The target is a BrnT family toxin from Sphingomonadales.

Target sequence: MEVLMTVFQPVSHSSDRVMAVLVAGLELEFGRGAAEALAQRFIAAEECDFTWDARDQERWLGAYEAPGDSDFELDRVAIIGFLDRQWFVAVCIVDGDGMAHGMIGRRTFSNEQGARKAFVTQR

Starting minibinder sequence: MDVSGETIAELERDLKIFHAWLRLTRELRAEYEKAQKEGGEDHTDDIKRLEQIEKNLIKFIKIHEKQLAKLQ

Modelled complex:
């Protein structure tokens, strides 16, 4: 089970209207569609930061090896935590400075035992 | 677009957009702060979100600059 959040969720995120204004401004400068993918990447990075900051435990999985280029010093780190009244397990991509660059997946669980089982087996 | 497939040109283009994004964020925040101070409009939530966006954009730019430097 995953928590799915977007920047443009209606009603309950009044601050999301400011992101829409900013994206519109970017589109005026760079053309329609120029910023949509970048905005999605930015919002995913924000979600990664919240998830990373909420971690209770880490389990380092080894180097992150992307196809075609492996000279970046990035690691895969499994994490477990509790956020927004749900247990979660995720895999984050982290650099040598401890900075989370992204998240490969996030699953949520209604109870700790389910999350613990997923955490210890996460590859 | 993934981490292993990025090129110098793509990173430079993205950074140009990120810097414009940061400028627009700062301008909009200043506009809302002025409207709140002078006009009594309540922009507290919008200003808070813009502050968060600004902080996170600076971090995002730093990550991309680090990636670009590594390829050069």
């Amino acid at each position: 089970m995953e928590v799915l959040m977007t920047v443009f969720q209606p009603v309950s995120h009044s601050s999301d209207r400011v992101m829409a204004v900013l994206v519109a401004g970017l589109e005026l400068e760079f053309g329609r569609g120029a910023a949509e993918a970048l905005a999605q990447r930015f919002i995913a990075a924000e979600e990664c930061d919240f998830t990373w900051d909420a971690r209770d435990q880490e389990r380092w999985l080894g180097a992150y090896e992307a196809p075609g280029d492996s000279d970046f010093e990035l690691d895969r780190v499994a994490i477990i935590g509790f956020l927004d009244r749900q247990w979660f397990v995720a895999v984050c991509i982290v650099d040598g400075d401890g900075m989370a660059h992204g998240m490969i997946g996030r699953r949520t669980f209604s109870n700790e035992q389910g999350a613990r089982k997923a955490f210890v087996t996460q590859r | 677009m993934d981490v292993s497939g990025e090129t110098i040109a793509e990173l430079e283009r993205d950074l140009k957009i990120f810097h414009a994004w940061l400028r627009l964020t700062r301008e909009l925040r200043a506009e809302y702060e002025k409207a709140q101070k002078e006009g009594g409009e309540d922009h507290t939530d919008d200003i808070k979100r813009l502050e968060q966006i600004e902080k996170n954009l600076i971090k995002f730019i730093k990550i991309h600059e680090k990636q670009l430097a590594k390829l050069q």

The structures, and every verdict on whether a mutation strengthens, weakens or preserves binding, are computed rather than measured.

The first mutant combines W21F and F60Y. The binder's W21, on helix 1, lies among the target's M19, L22, L26, L38, A39 and F42, while F60, on helix 2, rests against the target's R41, F42 and A45. Introduced together, the mutations improve predicted affinity, and this mutant becomes the parent. F21 keeps the same hydrophobic neighbours except A39. Y60 gives up R41 but hydrogen bonds to the target's D49 and to the backbone of its A45 and E46. The new hydroxyl is a plausible source of the gain, though this mutant cannot separate the two changes.

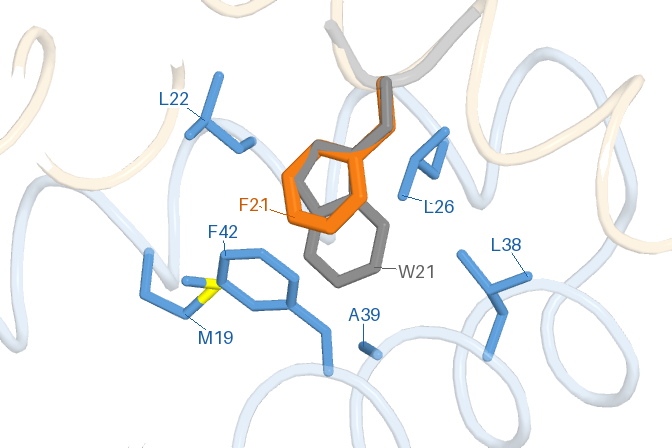
W21F, with the old side chain in gray, the new one in orange, and target residues M19, L22, L26, L38, A39 and F42 in blue. Only one of the repeated predictions is pictured each time, with dashes for its possible hydrogen bonds; only those that persist from model to model count as bonds in the text.

F18L replaces a helix 1 ring that touches the target's L38. Predicted affinity goes down, so the parent stands. Leucine still reaches L38, but the binder's Y60 loses its hydrogen bonds, suggesting that the smaller side chain alters how the helices sit on the target.

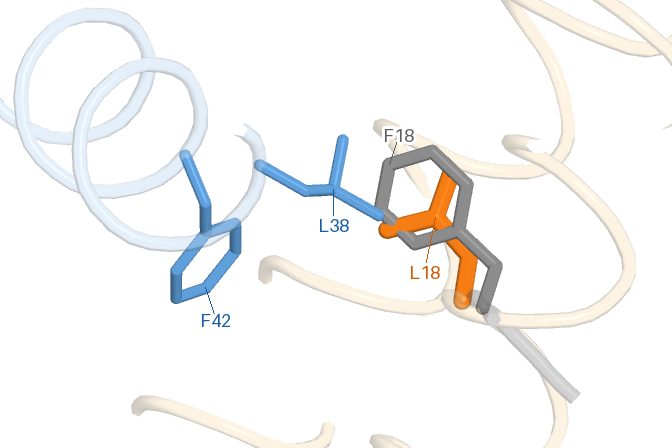
F18L beside target residues L38 and F42.

Y60F removes the hydroxyl that bonds to the target's D49 and backbone. One would expect this mutant to bind more weakly than the parent, and tyrosine stays. The ring still lies against the target's F42 and A45, but its hydrogen bonds are gone. Since only the hydroxyl differs, this argues that those bonds matter.

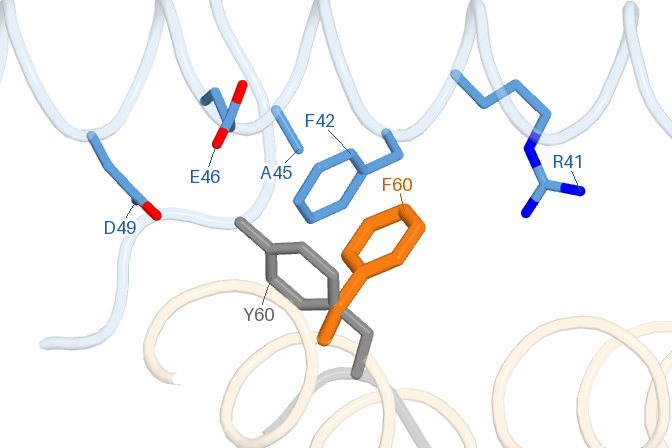
Y60F with target residues R41, F42, A45, E46 and D49.

E6M changes a glutamate in the binder's N-terminal loop that forms a salt bridge with the target's R41. The mutation gives a better computed affinity and is carried forward. Methionine lies against R41, and the backbone of the binder's D2 gains a hydrogen bond to that arginine. Exposed salt bridges often contribute little, so nonpolar contact and a better seated loop may be worth more.

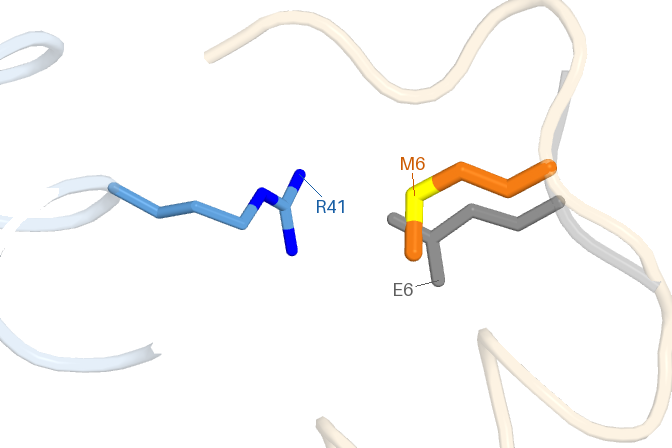
E6M next to the target's R41.

In the same loop, V3D replaces a valine that only grazes the target's R41 and F72. Predicted affinity stays about the same, and the parent is kept. Aspartate is just as loosely engaged and forms no salt bridge with R41.

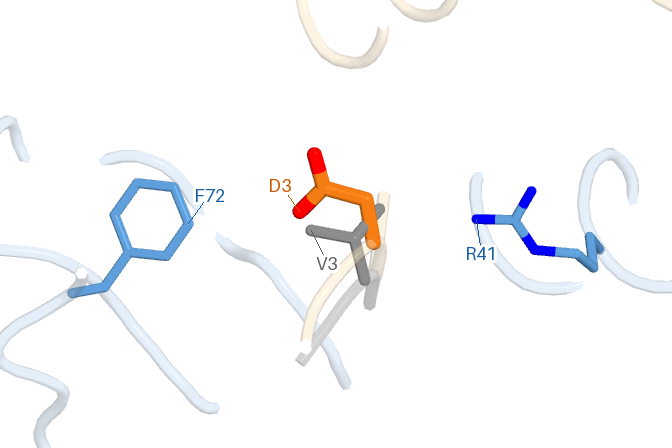
V3D near target residues R41 and F72.

I53N puts a polar side chain on helix 2, where isoleucine meets the target's M19, L22 and F42. The mutant is expected to bind about as tightly as the parent and is not taken up. Asparagine retains only F42, while the binder's R49 picks up the contact with M19, which may compensate.

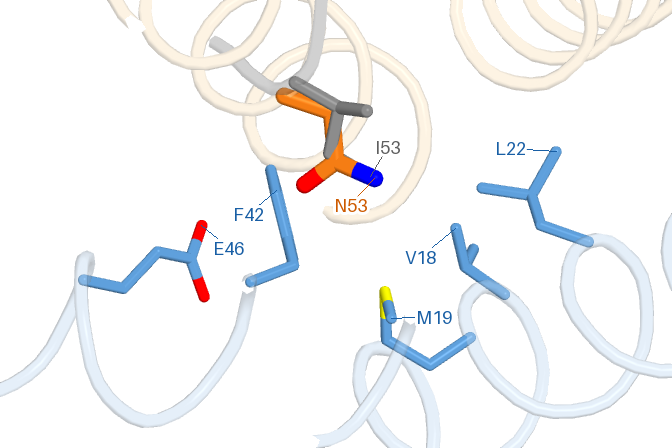
I53N among target residues V18, M19, L22, F42 and E46.

Q67I, near the end of helix 2, replaces a glutamine that hydrogen bonds to the backbone of the target's D69. Modelled affinity is essentially conserved, and glutamine stays. Isoleucine cannot make that bond but leans on the target's F72, apparently an even trade.

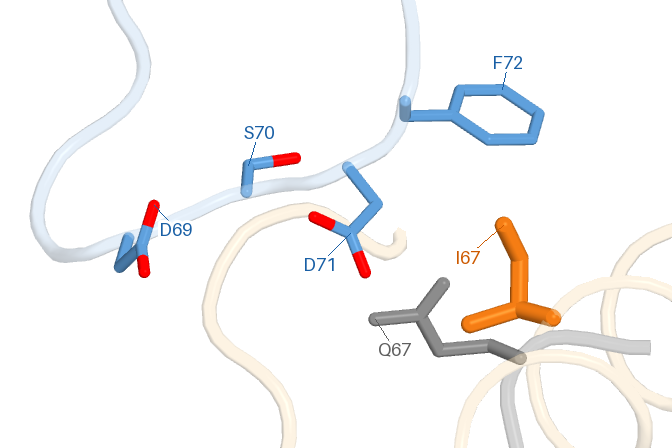
Q67I beside target residues D69, S70, D71 and F72.

The next mutant pairs F18L with N56S. In the present parent, F18 touches the target's L38 and F42, while N56, on helix 2, contacts the target's F42 and hydrogen bonds to its E46. Predicted affinity hardly moves, and the pair is not adopted. Serine keeps the asparagine's contacts, whereas leucine loses F42, which the binder's M1 now touches. The mutations could each be neutral, or they could offset one another.

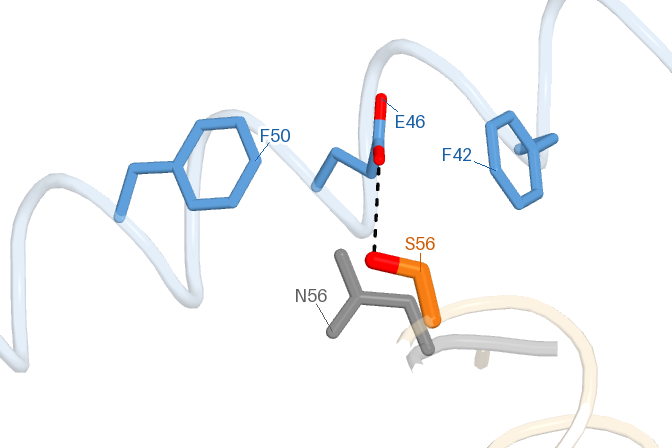
N56S with target residues F42, E46 and F50.

F18L is then made alone, again removing the ring from the target's L38 and F42. One would expect binding about as tight as the parent's, so F18 remains. Leucine holds only L38, and the binder's M1 again reaches F42. The same mutation was unfavourable before E6M, but this time Y60 keeps its hydrogen bonds, which may explain the difference.

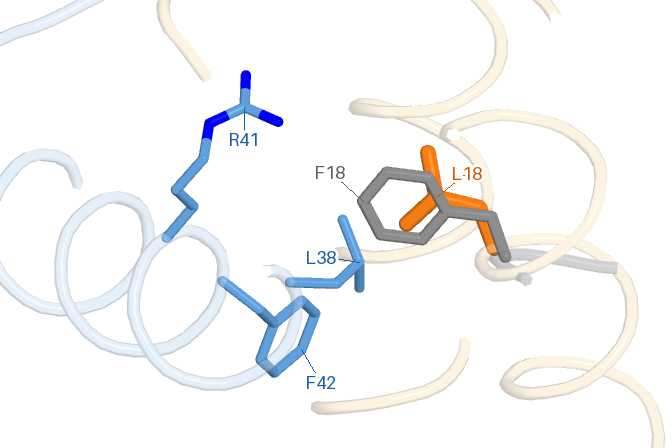
F18L with target residues L38, R41 and F42.

M1L comes together with Q52E. The binder's M1 rests on the target's R41 and A45 and shares a backbone hydrogen bond with its H101, while Q52, on helix 2, just brushes the target's E46. The pair leaves computed affinity about where it was, and the parent is unchanged. Leucine keeps A45 and the backbone bond but loses R41. E52 brings a like charge close to E46 at no evident net cost, perhaps because solvent screens the repulsion.

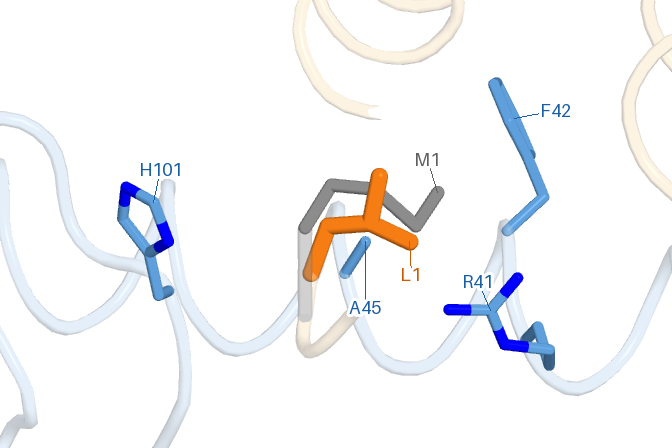
M1L near target residues R41, F42, A45 and H101.

D46V and I53M both fall on helix 2. The binder's D46 forms a salt bridge with the target's R17 and touches its V18, and I53 meets the target's M19, L22 and F42. Predicted affinity stays level, and neither mutation is kept. Valine loses the salt bridge and scarcely reaches V18, while methionine retains L22 and F42. The contacts do not explain why these losses are tolerated.

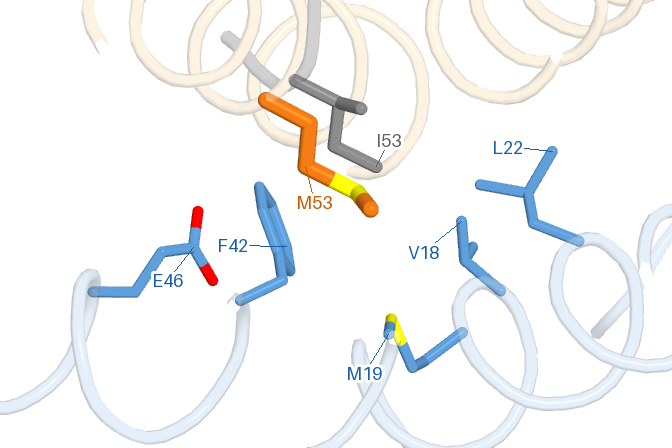
I53M among target residues V18, M19, L22, F42 and E46.

N56S now comes alone, shortening the side chain that touches the target's F42 and hydrogen bonds to its E46. This mutant is expected to bind more tightly and becomes the parent. Serine preserves those interactions, while the binder's Q52 gains contact with the target's F50, and the binder's I17 with the target's A34. A smaller residue may let the helices settle more snugly, a benefit that F18L seems to have masked earlier.

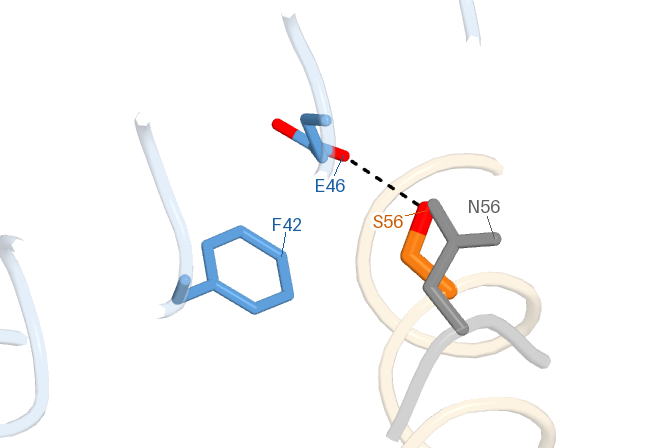
N56S beside target residues F42 and E46.

D2Q alters a loop residue whose backbone hydrogen bonds to the target's R41 and H101. With glutamine there, predicted affinity is roughly conserved, and aspartate stays. Those bonds survive, as backbone interactions often do, and glutamine adds contact with the target's G102. The loop gains other contacts too, but the binder's S56 lets go of the target's E46, possibly cancelling the benefit.

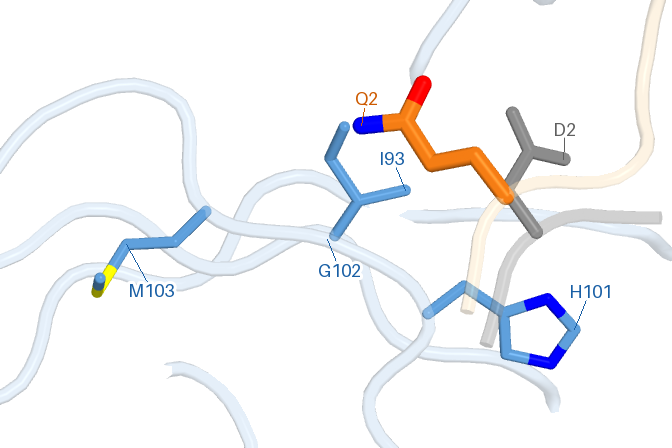
D2Q with target residues I93, H101, G102 and M103.

Y60R replaces the tyrosine that sits against the target's F42, A45 and D49 and bonds to both D49 and the nearby backbone. Predicted affinity is about the same, so the parent keeps tyrosine. Arginine still covers F42 and A45, forms a salt bridge with D49, and hydrogen bonds to the target's backbone at A100 and H101. It seems to do a similar job, although the binder's N-terminal loop loses some contacts.

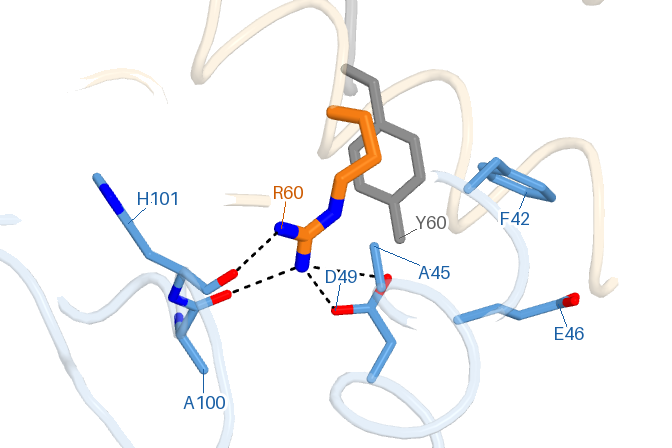
Y60R with target residues F42, A45, E46, D49, A100 and H101.

Q52A and Y60W together change the glutamine touching the target's F50 and the tyrosine bonded to its D49 and backbone. One would expect weaker binding than the parent's, and both are dropped. Alanine makes no lasting contact. Tryptophan touches the target's F42, A45 and H101 and bonds to D49, but lacks the backbone bonds, and the binder's D2 loses its own. Either mutation could be responsible.

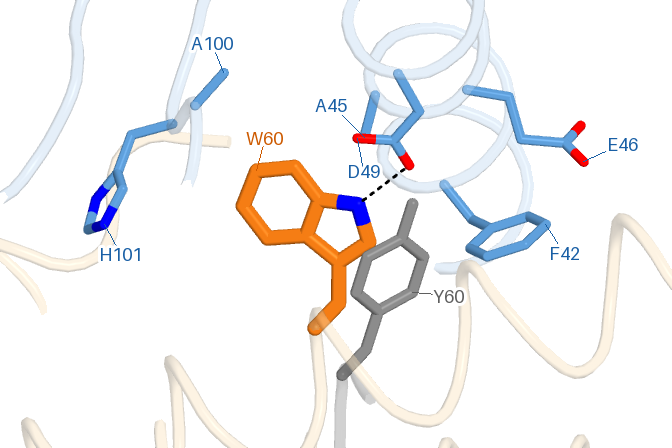
Y60W with target residues F42, A45, E46, D49, A100 and H101.

Y60K puts a lysine in place of the same tyrosine, with its ring on the target's F42 and A45 and its bonds to D49 and the backbone. Modelled affinity is compromised, and the parent stands. Lysine touches F42 and A45 and pairs with D49, but unlike tyrosine or arginine it makes no bond to the target's backbone. The binder's D2 and S56 also lose hydrogen bonds. Matching the charge of D49 is apparently not enough.

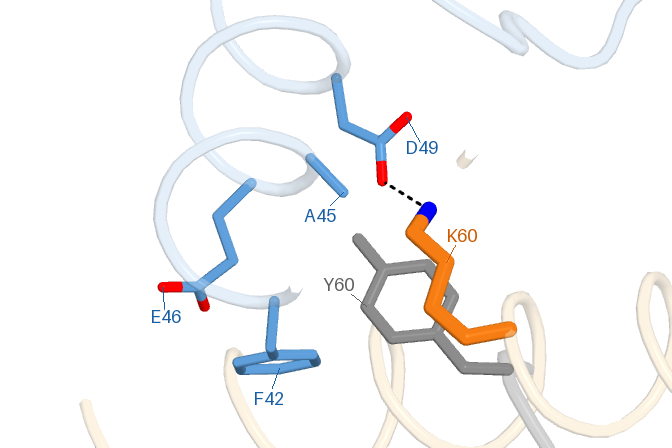
Y60K with target residues F42, A45, E46 and D49.

L50W enlarges a helix 2 residue that rests on the target's V18. Predicted affinity falls, and leucine is retained. Tryptophan leaves V18 and only skims the target's V21. Meanwhile the binder's L28 loses the target's V21 and L22, and the binder's F21 loses the target's L38. The indole is probably too bulky here and disturbs the neighbouring packing.

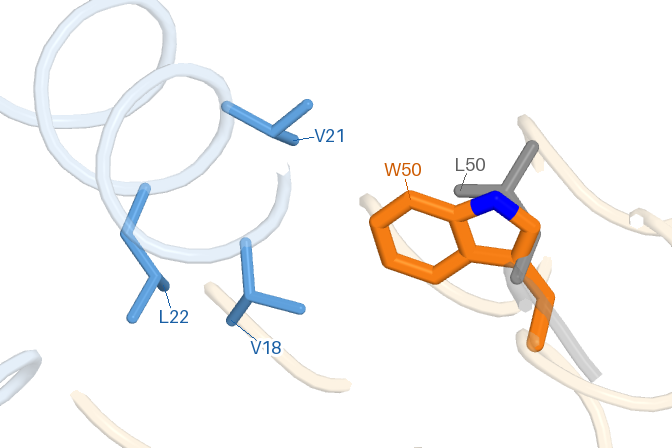
L50W near target residues V18, V21 and L22.

F21I replaces the ring surrounded by the target's M19, L22, L26, L38 and F42. The mutant is expected to bind more weakly than the parent, which keeps phenylalanine. Isoleucine reaches only L26, and the binder's I17 and L28 lose contacts as well. A short, branched side chain seems unable to span this hydrophobic patch.

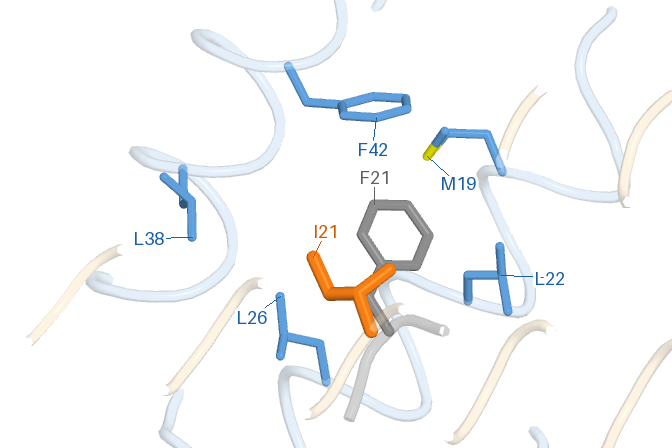
F21I among target residues M19, L22, L26, L38 and F42.

The best design overall carries E6M, W21F, N56S and F60Y. It is predicted to bind far better than the starting design, and its interface is modelled with confidence.

Final sequence: MDVSGMTIAELERDLKIFHAFLRLTRELRAEYEKAQKEGGEDHTDDIKRLEQIEKSLIKYIKIHEKQLAKLQ

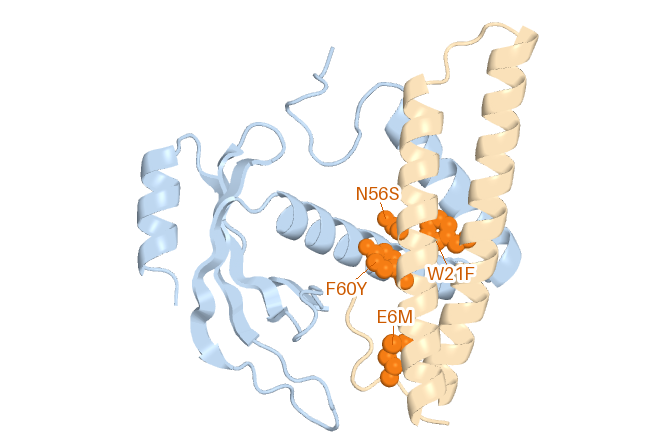
The final complex, with the target in pale blue, the binder in pale orange, and the side chains that differ from the start as orange spheres.

The predictions favor a binder that covers the target's hydrophobic helical face and anchors polar groups beside it. Binder position 21 is best served by an aromatic ring, such as phenylalanine, spanning the target's M19, L22, L26, L38 and F42. The binder's I17, F18, L24, L28, L50 and L57 extend the nonpolar contact. Position 60 wants a side chain that lies on the target's F42 and A45 while bonding to both its D49 and its backbone, as tyrosine and arginine do. Serine is preferred to asparagine at binder position 56, and methionine to glutamate at position 6, against the target's R41.

Binder positions 1, 2, 3, 46, 53 and 67 tolerate the substitutions tried, some only tested in pairs, without a predicted gain. The changes to avoid are isoleucine at 21, tryptophan's bulk at 50, and residues at 60 that give up the backbone hydrogen bonds. Trimming F18 to leucine is at best neutral in the predictions.